Mutating a minibinder against a Lacihabitans lipocalin-like protein

The target, a lipocalin-like domain-containing protein from Lacihabitans: MRLIGSYIFLLFQIASCNSNSDDMVYSKRDTILGKWQLFETCISPGNACVLRKVKDGVIIEFKANGEYLVSNSNKGDGAFECGGKYEVFEIQTNPSQQAIEFRPSCNKALWTHRLVFNENNTININPLCIEECRYTFKPVD

The starting binder, 71 residues long: MGKLDIEIFQNPKAAAIKITDEKGRVLLWENLKKGDKEEADRIMGLVEKQLKEKMSEEDYQRVKEVIEKYR

Predicted starting complex, target first:
Amino acid sequence: MRLIGSYIFLLFQIASCNSNSDDMVYSKRDTILGKWQLFETCISPGNACVLRKVKDGVIIEFKANGEYLVSNSNKGDGAFECGGKYEVFEIQTNPSQQAIEFRPSCNKALWTHRLVFNENNTININPLCIEECRYTFKPVD
Amino acid sequence: MGKLDIEIFQNPKAAAIKITDEKGRVLLWENLKKGDKEEADRIMGLVEKQLKEKMSEEDYQRVKEVIEKYR
């Protein structure tokens, strides 16, 4: 059983190496905290989703105190029209998946979106769509 | 007993179902393509086992009917 420790260590080292060298398009983050910018959407009109790059997308900053700030927003951006309060939680019937609740300070709306941390260090913050849709955010400084 | 918020969006090819409790916590969030019987059965199982006791009979039948429609 002494080799089990070495084997586990080697597997960890191999996985870390591959992740660090080939997937470092964006700064790695283990939390939602910090600034994220929308840069890509994939939205289905009823078939396969249509991928679009977003120029100067909305920027969302999530703070540890449960507040979020928004810049580069447009009127009618729903949860992102203005900043406010947010909360992340697990979906009860699928606890491996998360949701994020937004309470904008500029109105009485409540928005819930699906939150996904992607392997390429981006996140998706997705509204409810008839077919799945993706709103992909990259970390920014 | 809080009142559940049940959102169902549909078109001829698919449905999306989101169920939220009165505190804003998401209980169910699923997409179902028409004809995907395995996914329909999986979602129906979640509803039966985890959500039915929290739902009115009317809400339960409404969700069940949508899942069956796309099964």
């Amino acid at each position: 059983m002494r080799l089990i420790g070495s084997y586990i260590f080697l597997l960890f080292q191999i996985a870390s190496c591959n992740s660090n060298s080939d997937d470092m398009v964006y700064s790695k983050r283990d939390t939602i905290l910090g600034k994220w910018q929308l840069f890509e959407t994939c939205i289905s009109p009823g078939n396969a989703c249509v991928l679009r790059k977003v120029k100067d997308g909305v920027i969302i900053e999530f703070k540890a105190n449960g507040e979020y700030l928004v810049s580069n927003s447009n009127k009618g951006d729903g949860a992102f029209e203005c900043g406010g309060k947010y909360e992340v939680f697990e979906i009860q019937t699928n606890p491996s998946q998360q949701a994020i609740e937004f309470r904008p300070s500029c109105n009485k709306a409540l928005w819930t979106h699906r939150l996904v941390f992607n392997e390429n260090n981006t996140i998706n913050i997705n509204p409810l769509c008839i077919e799945e849709c993706r709103y992909t955010f990259k970390p920014v400084d | 007993m809080g009142k559940l918020d049940i959102e169902i969006f549909q078109n001829p090819k698919a449905a999306a179902i989101k169920i939220t409790d009165e505190k804003g916590r998401v209980l169910l969030w699923e997409n179902l393509k028409k004809g995907d019987k395995e996914e329909a059965d999986r979602i129906m199982g979640l509803v039966e086992k985890q959500l039915k006791e929290k739902m009115s009979e009317e809400d339960y039948q409404r969700v069940k009917e949508v899942i069956e429609k796309y099964r």

The site on the target includes a strand surface bearing E87, F89, E101 and T112 to R114, along with loops that run through I91 to N94 and P127 to E131. The binder meets it with three strands and a helix. Nothing here is measured in a lab: both the structures and the effects of mutations are computed. Each trial mutates the binder and compares it with the template, the best design so far, which at first is the starting sequence.

Trial 1. R25, in the binder's third strand, forms salt bridges with target E87 and E101 and rests against target F89. How does R25H change the predicted affinity? Prediction: it holds about steady, and the template stays. Histidine keeps the F89 contact and hydrogen bonds to E87. The salt bridges seem dispensable, at least with a polar ring in their place.

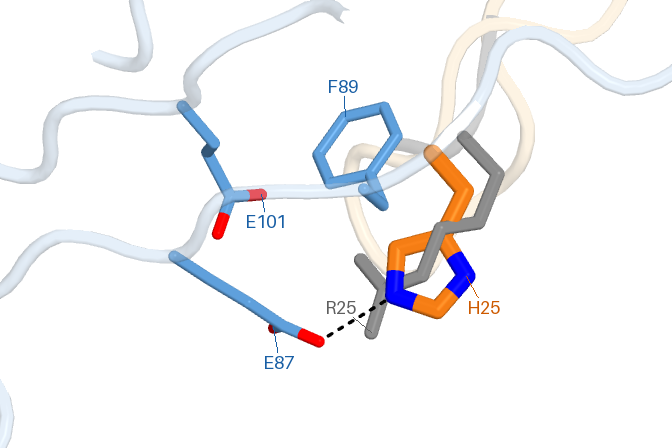
R25H beside target E87, F89 and E101, with the old side chain gray, the new one orange and target residues blue. Only one of the repeated predictions is pictured each time, with dashes for its possible hydrogen bonds; the discussion ignores those that don't recur across predictions.

Trial 2. L51, in the binder's first helix, lies against target T93. Does L51K give better predicted affinity than the template has? Prediction: no, far poorer. The variant has no reliable bound pose, so its contacts cannot be read. Putting a charge where leucine sits may disturb either the packing around T93 or the binder's own core.

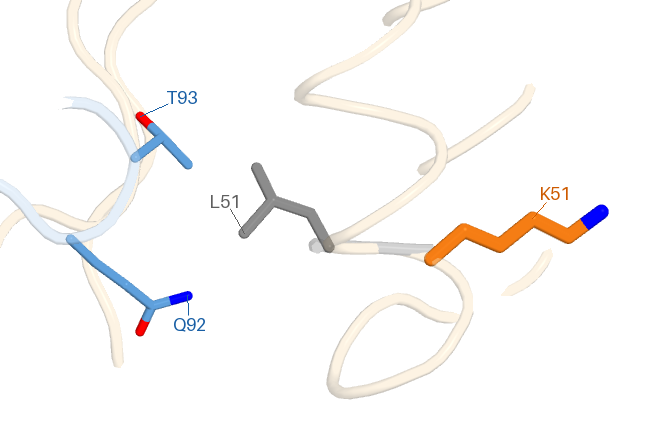
L51K near target Q92 and T93, with the variant laid onto the earlier design's pose.

Trial 3. L46, in the same helix, also touches target T93. Is L46H expected to improve binding, or is it a liability? Prediction: it's a liability. Histidine still reaches T93, so no lost contact explains the drop. A polar ring may fit between helix and target loop less well than leucine does.

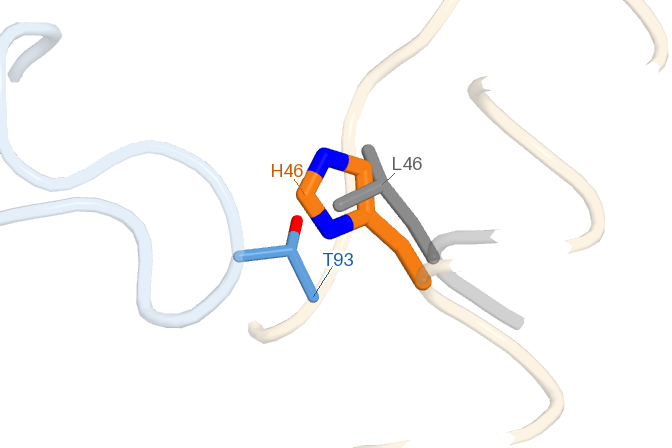
L46H beside target T93.

Trial 4. A14, in the binder's second strand, only grazes target I130 and E131. Does A14L leave modelled binding intact? Prediction: no, it impairs binding severely. No dependable pose emerges. Alanine contributes little contact, but its small size may be what lets the binder settle against this target loop.

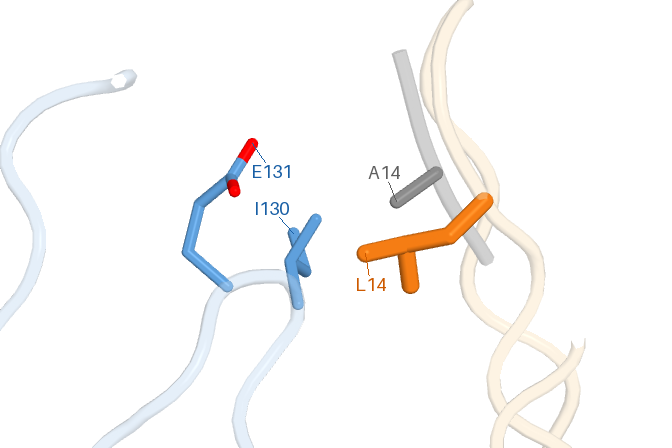
A14L near target I130 and E131.

Trial 5. E7, in the binder's first strand, leans on target L128. Does predicted binding survive E7K? Prediction: yes, about intact, and the template is unchanged. Lysine scarcely reaches L128. Since the charge is reversed and the contact loosened at no clear cost, this position is probably peripheral.

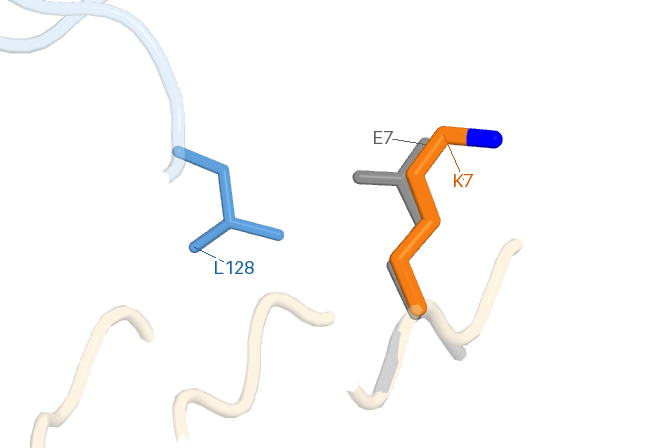
E7K beside target L128.

Trial 6. W29, in the binder's third strand, spreads across target T112, H113, R114, P127 and L128. Would W29F be a step backward? Prediction: yes, binding worsens. Phenylalanine loses target T112 and P127, though it picks up I91 and a backbone hydrogen bond to R114. Other contacts shift too: binder N31 trades its bond to the target I130 backbone for one to R114, and binder K54 lets go of target Q92. The smaller ring probably cannot span the surface that tryptophan covers.

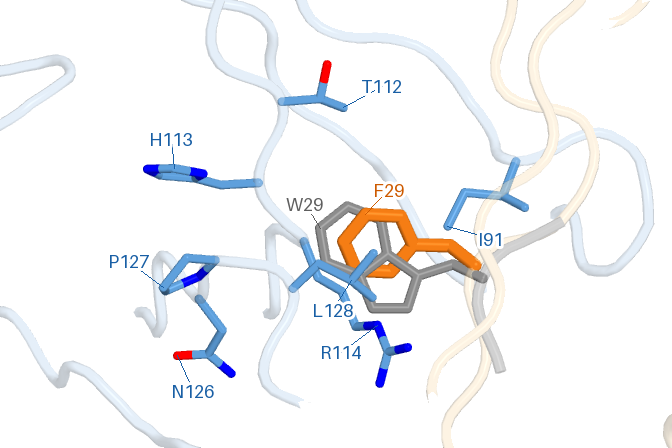
W29F among target I91, T112, H113, R114, N126, P127 and L128.

Trial 7. Binder A14 sits at the fringe of target I130 and E131. What does A14Y do to the predicted affinity? Prediction: it falls. Tyrosine makes fuller contact with both residues, but binder L51 comes away from target T93. Added bulk at this end may displace the binder enough to outweigh the new contact.

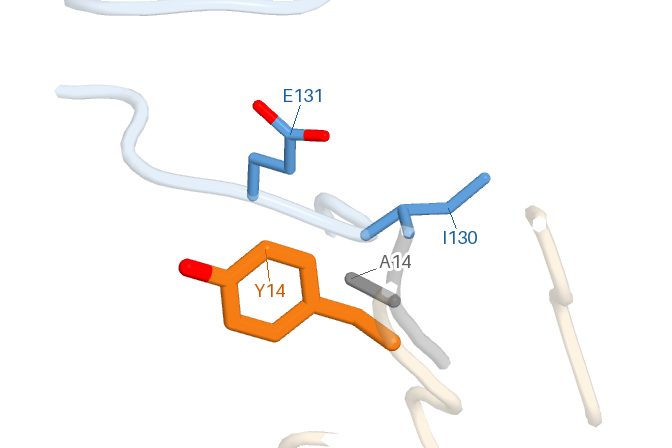
A14Y beside target I130 and E131.

Trial 8. The same alanine, lightly touching target I130 and E131, now becomes phenylalanine. Does A14F beat the template in predicted affinity? Prediction: no, affinity is poorer. The ring lies against both residues, and the backbone of binder W29 gains a hydrogen bond to target R114, but binder A16 loses target L128. Removing tyrosine's hydroxyl is no remedy, which points to size as the difficulty.

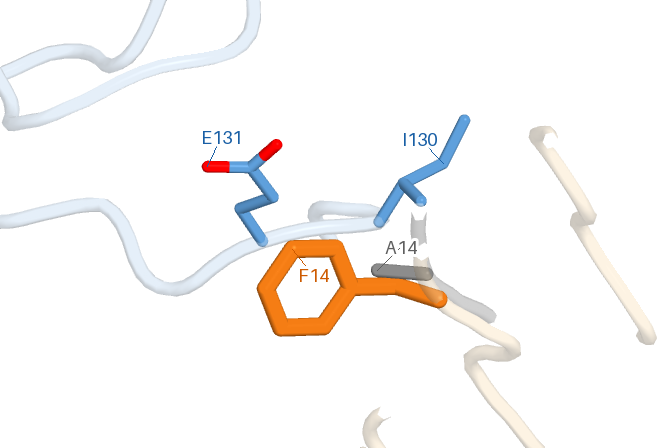
A14F beside target I130 and E131.

Trial 9. Q10, in the binder's first strand, just brushes target I130. Is Q10R expected to help binding or hurt it? Prediction: neither; it's about neutral and is not carried forward. Arginine is equally marginal to I130, and a new hydrogen bond from the binder W29 backbone to target R114 brings no clear benefit. The side chain probably has room because it lies mostly outside the interface.

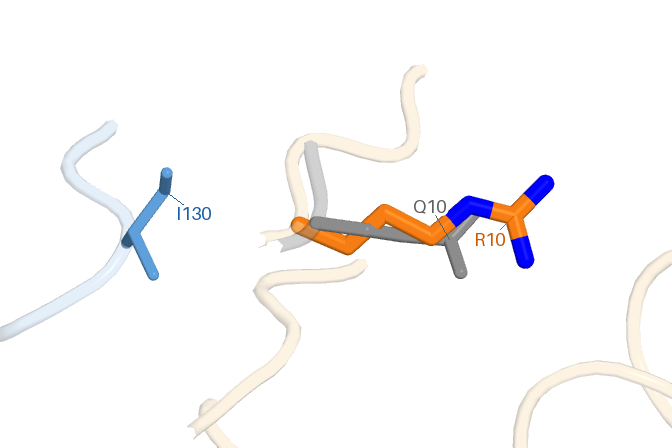
Q10R near target I130, with the old binder laid onto the new pose.

Trial 10. T20, in the binder's second strand, has no consistent contact with the target. Does T20F leave modelled binding intact? Prediction: yes, and it improves it, so this variant becomes the template. Phenylalanine has no consistent target contact either. Binder V26 even loses its packing on target I91 and its backbone bond to Q92, and binder K54 loses its bond to Q92. These contacts do not explain the gain. The ring might steady the binder's own sheet, but that is conjecture.

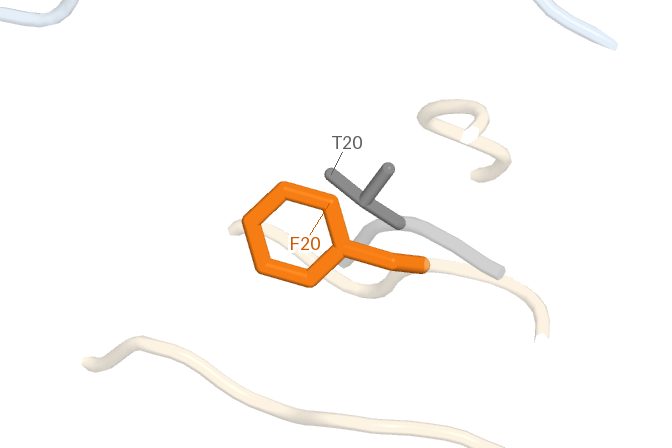
T20F, with no target residue close enough to be drawn.

Trial 11. F9, in the binder's first strand, rests on target L128 and I130. Does predicted binding come through F9K intact? Prediction: no, it weakens. Lysine still touches both and adds a hydrogen bond to the L128 backbone. Elsewhere, binder R25 loses its salt bridge to target E101, while a few other contacts appear. An aromatic ring likely covers these greasy target side chains better than a flexible, charged chain can.

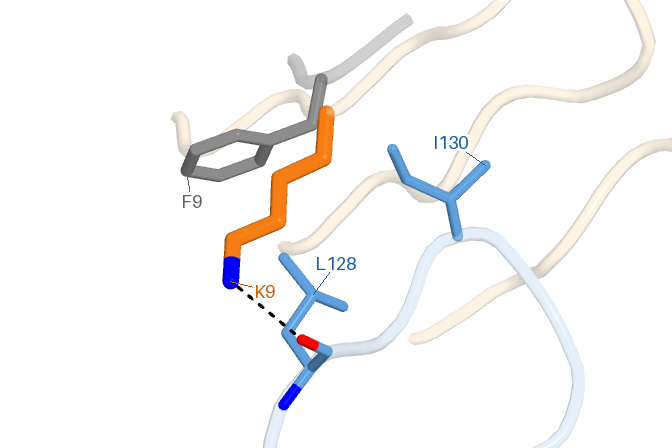
F9K beside target L128 and I130.

Trial 12. In the current template, binder A14 has only a glancing contact with target I130. Would A14R be a step backward? Prediction: yes, binding worsens sharply. Arginine hydrogen bonds to the I130 backbone and lies against target E131, but binder N31 loses its bonds to the backbone of target C129 and I130. Aliphatic, aromatic and charged replacements all fare worse than alanine, suggesting that there is little room here.

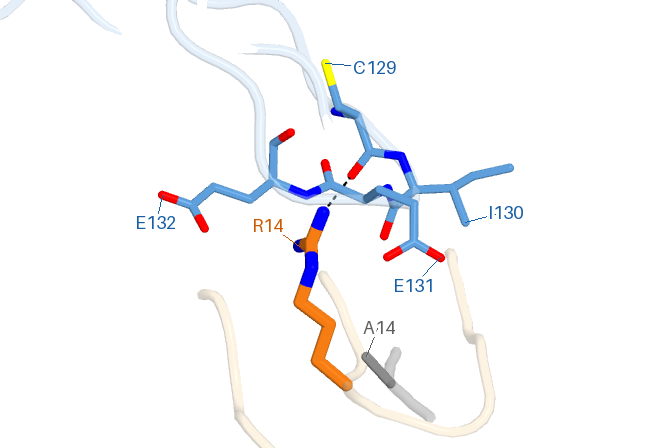
A14R beside target C129, I130, E131 and E132.

Trial 13. L28, in the binder's third strand, presses against target T93. How does predicted affinity respond to L28S? Prediction: it falls steeply. Serine stays in contact and hydrogen bonds to T93, while binder A16 loses target L128. The new bond seems a poor exchange for leucine's nonpolar bulk, which may also support the binder's fold.

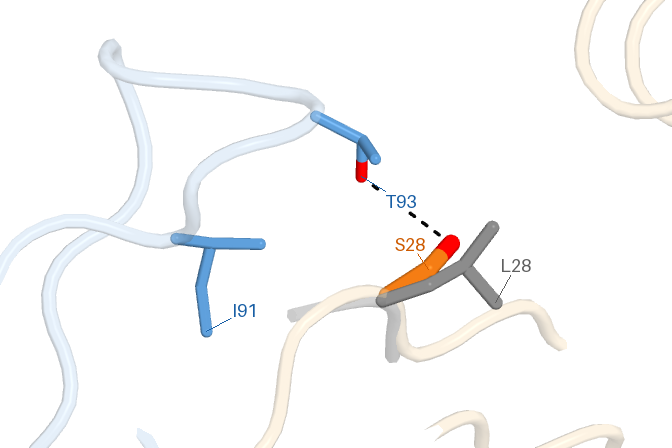
L28S beside target I91 and T93.

Trial 14. N11, in the binder's first strand, touches target I130 and hydrogen bonds to target E131. Does N11L give better predicted affinity than the template has? Prediction: no, much poorer. Leucine keeps the I130 contact but cannot bond to E131. Binder K13 also loses a hydrogen bond to the target G46 backbone, and binder A16 slips off target L128. Though similar in size, leucine lacks the amide that apparently positions this end of the binder.

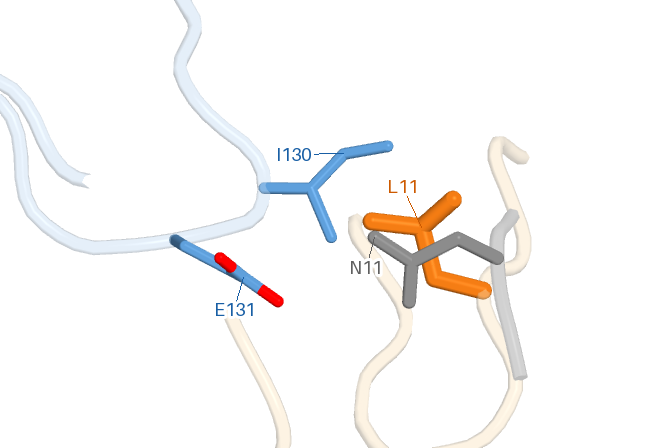
N11L beside target I130 and E131.

Trial 15. Binder W29 covers target T112, H113, R114, P127 and L128, and in this template its backbone bonds to R114. Is W29I a predicted improvement or a liability? Prediction: it's a serious liability. Isoleucine holds on to R114 and L128 and reaches I91, but gives up T112, H113 and P127. Taken with the phenylalanine variant, this suggests that the position needs a broad, flat ring and that being hydrophobic is not enough.

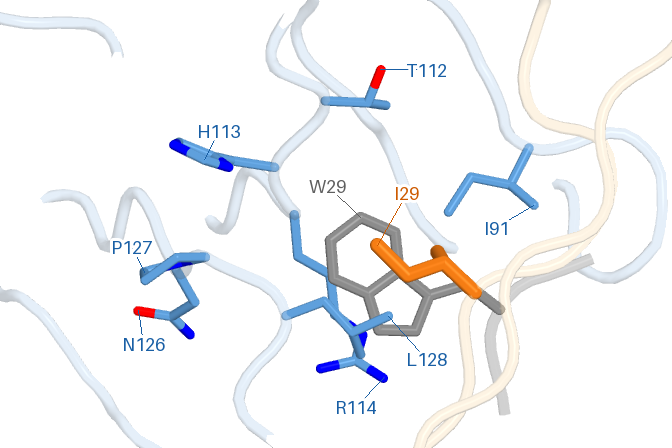
W29I among target I91, T112, H113, R114, N126, P127 and L128.

Trial 16. L27, in the binder's third strand, lies against target Q92, and its backbone hydrogen bonds to target T93. Does L27D leave modelled binding intact? Prediction: no, it greatly impairs binding. The variant cannot be placed on the target with confidence. Aspartate is short, charged and poorly suited to strands, so it may both remove the packing and unsettle the backbone pairing.

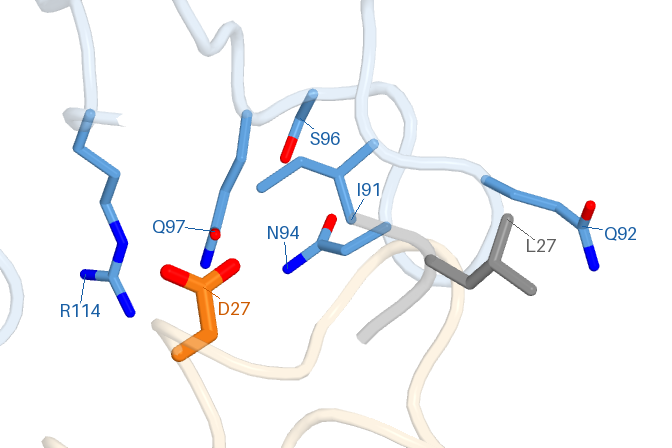
L27D near target I91, Q92, N94, S96, Q97 and R114, with the variant laid onto the earlier design's pose.

Trial 17. Binder Q10 makes only slight contact with target I130. Does predicted binding survive Q10E? Prediction: yes, and it improves, making this variant the template. Glutamate touches I130 just as lightly, so the contacts offer no explanation. An indirect effect of charge is possible, although arginine here is about neutral in the starting design.

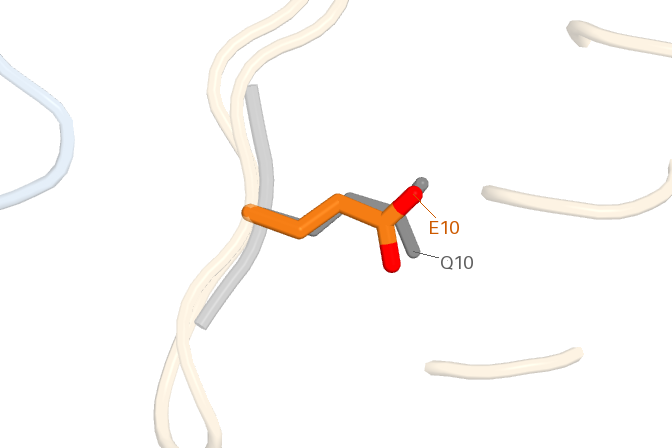
Q10E, with no target residue close enough to be drawn.

The best design carries T20F and Q10E: MGKLDIEIFENPKAAAIKIFDEKGRVLLWENLKKGDKEEADRIMGLVEKQLKEKMSEEDYQRVKEVIEKYR

Its interface is modelled with confidence, and it is predicted to bind far better than the starting design.

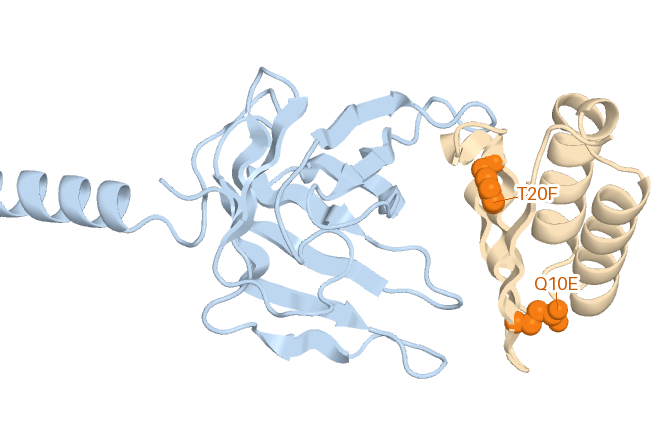
The whole final complex, with the target pale blue, the binder pale orange and the side chains that differ from the start as orange spheres.

What does this target want from a binder? The predictions favor an interface carried by the binder's third strand. That means tryptophan at 29 to cover target T112 to R114, P127 and L128, and leucine at 27, whose backbone pairs with target T93. They also favor nonpolar side chains around T93, supplied by binder L28, L46 and L51.

Along the target's L128 to E131 loop, the predictions favor an aromatic ring at binder position 9, a hydrogen-bonding amide at 11 and a small residue at 14. Binder N31 bonds to this loop's backbone, though it is not tested directly. Binder positions 7 and 25 each tolerate the replacement tried, and F20 and E10 are favored despite making little or no contact.

The changes to avoid, by these predictions, are shrinking W29, enlarging A14, removing the amide of N11, and putting polar or charged groups in place of F9 or the interface leucines. A new hydrogen bond does not make up for the loss in F9K, A14R or L28S.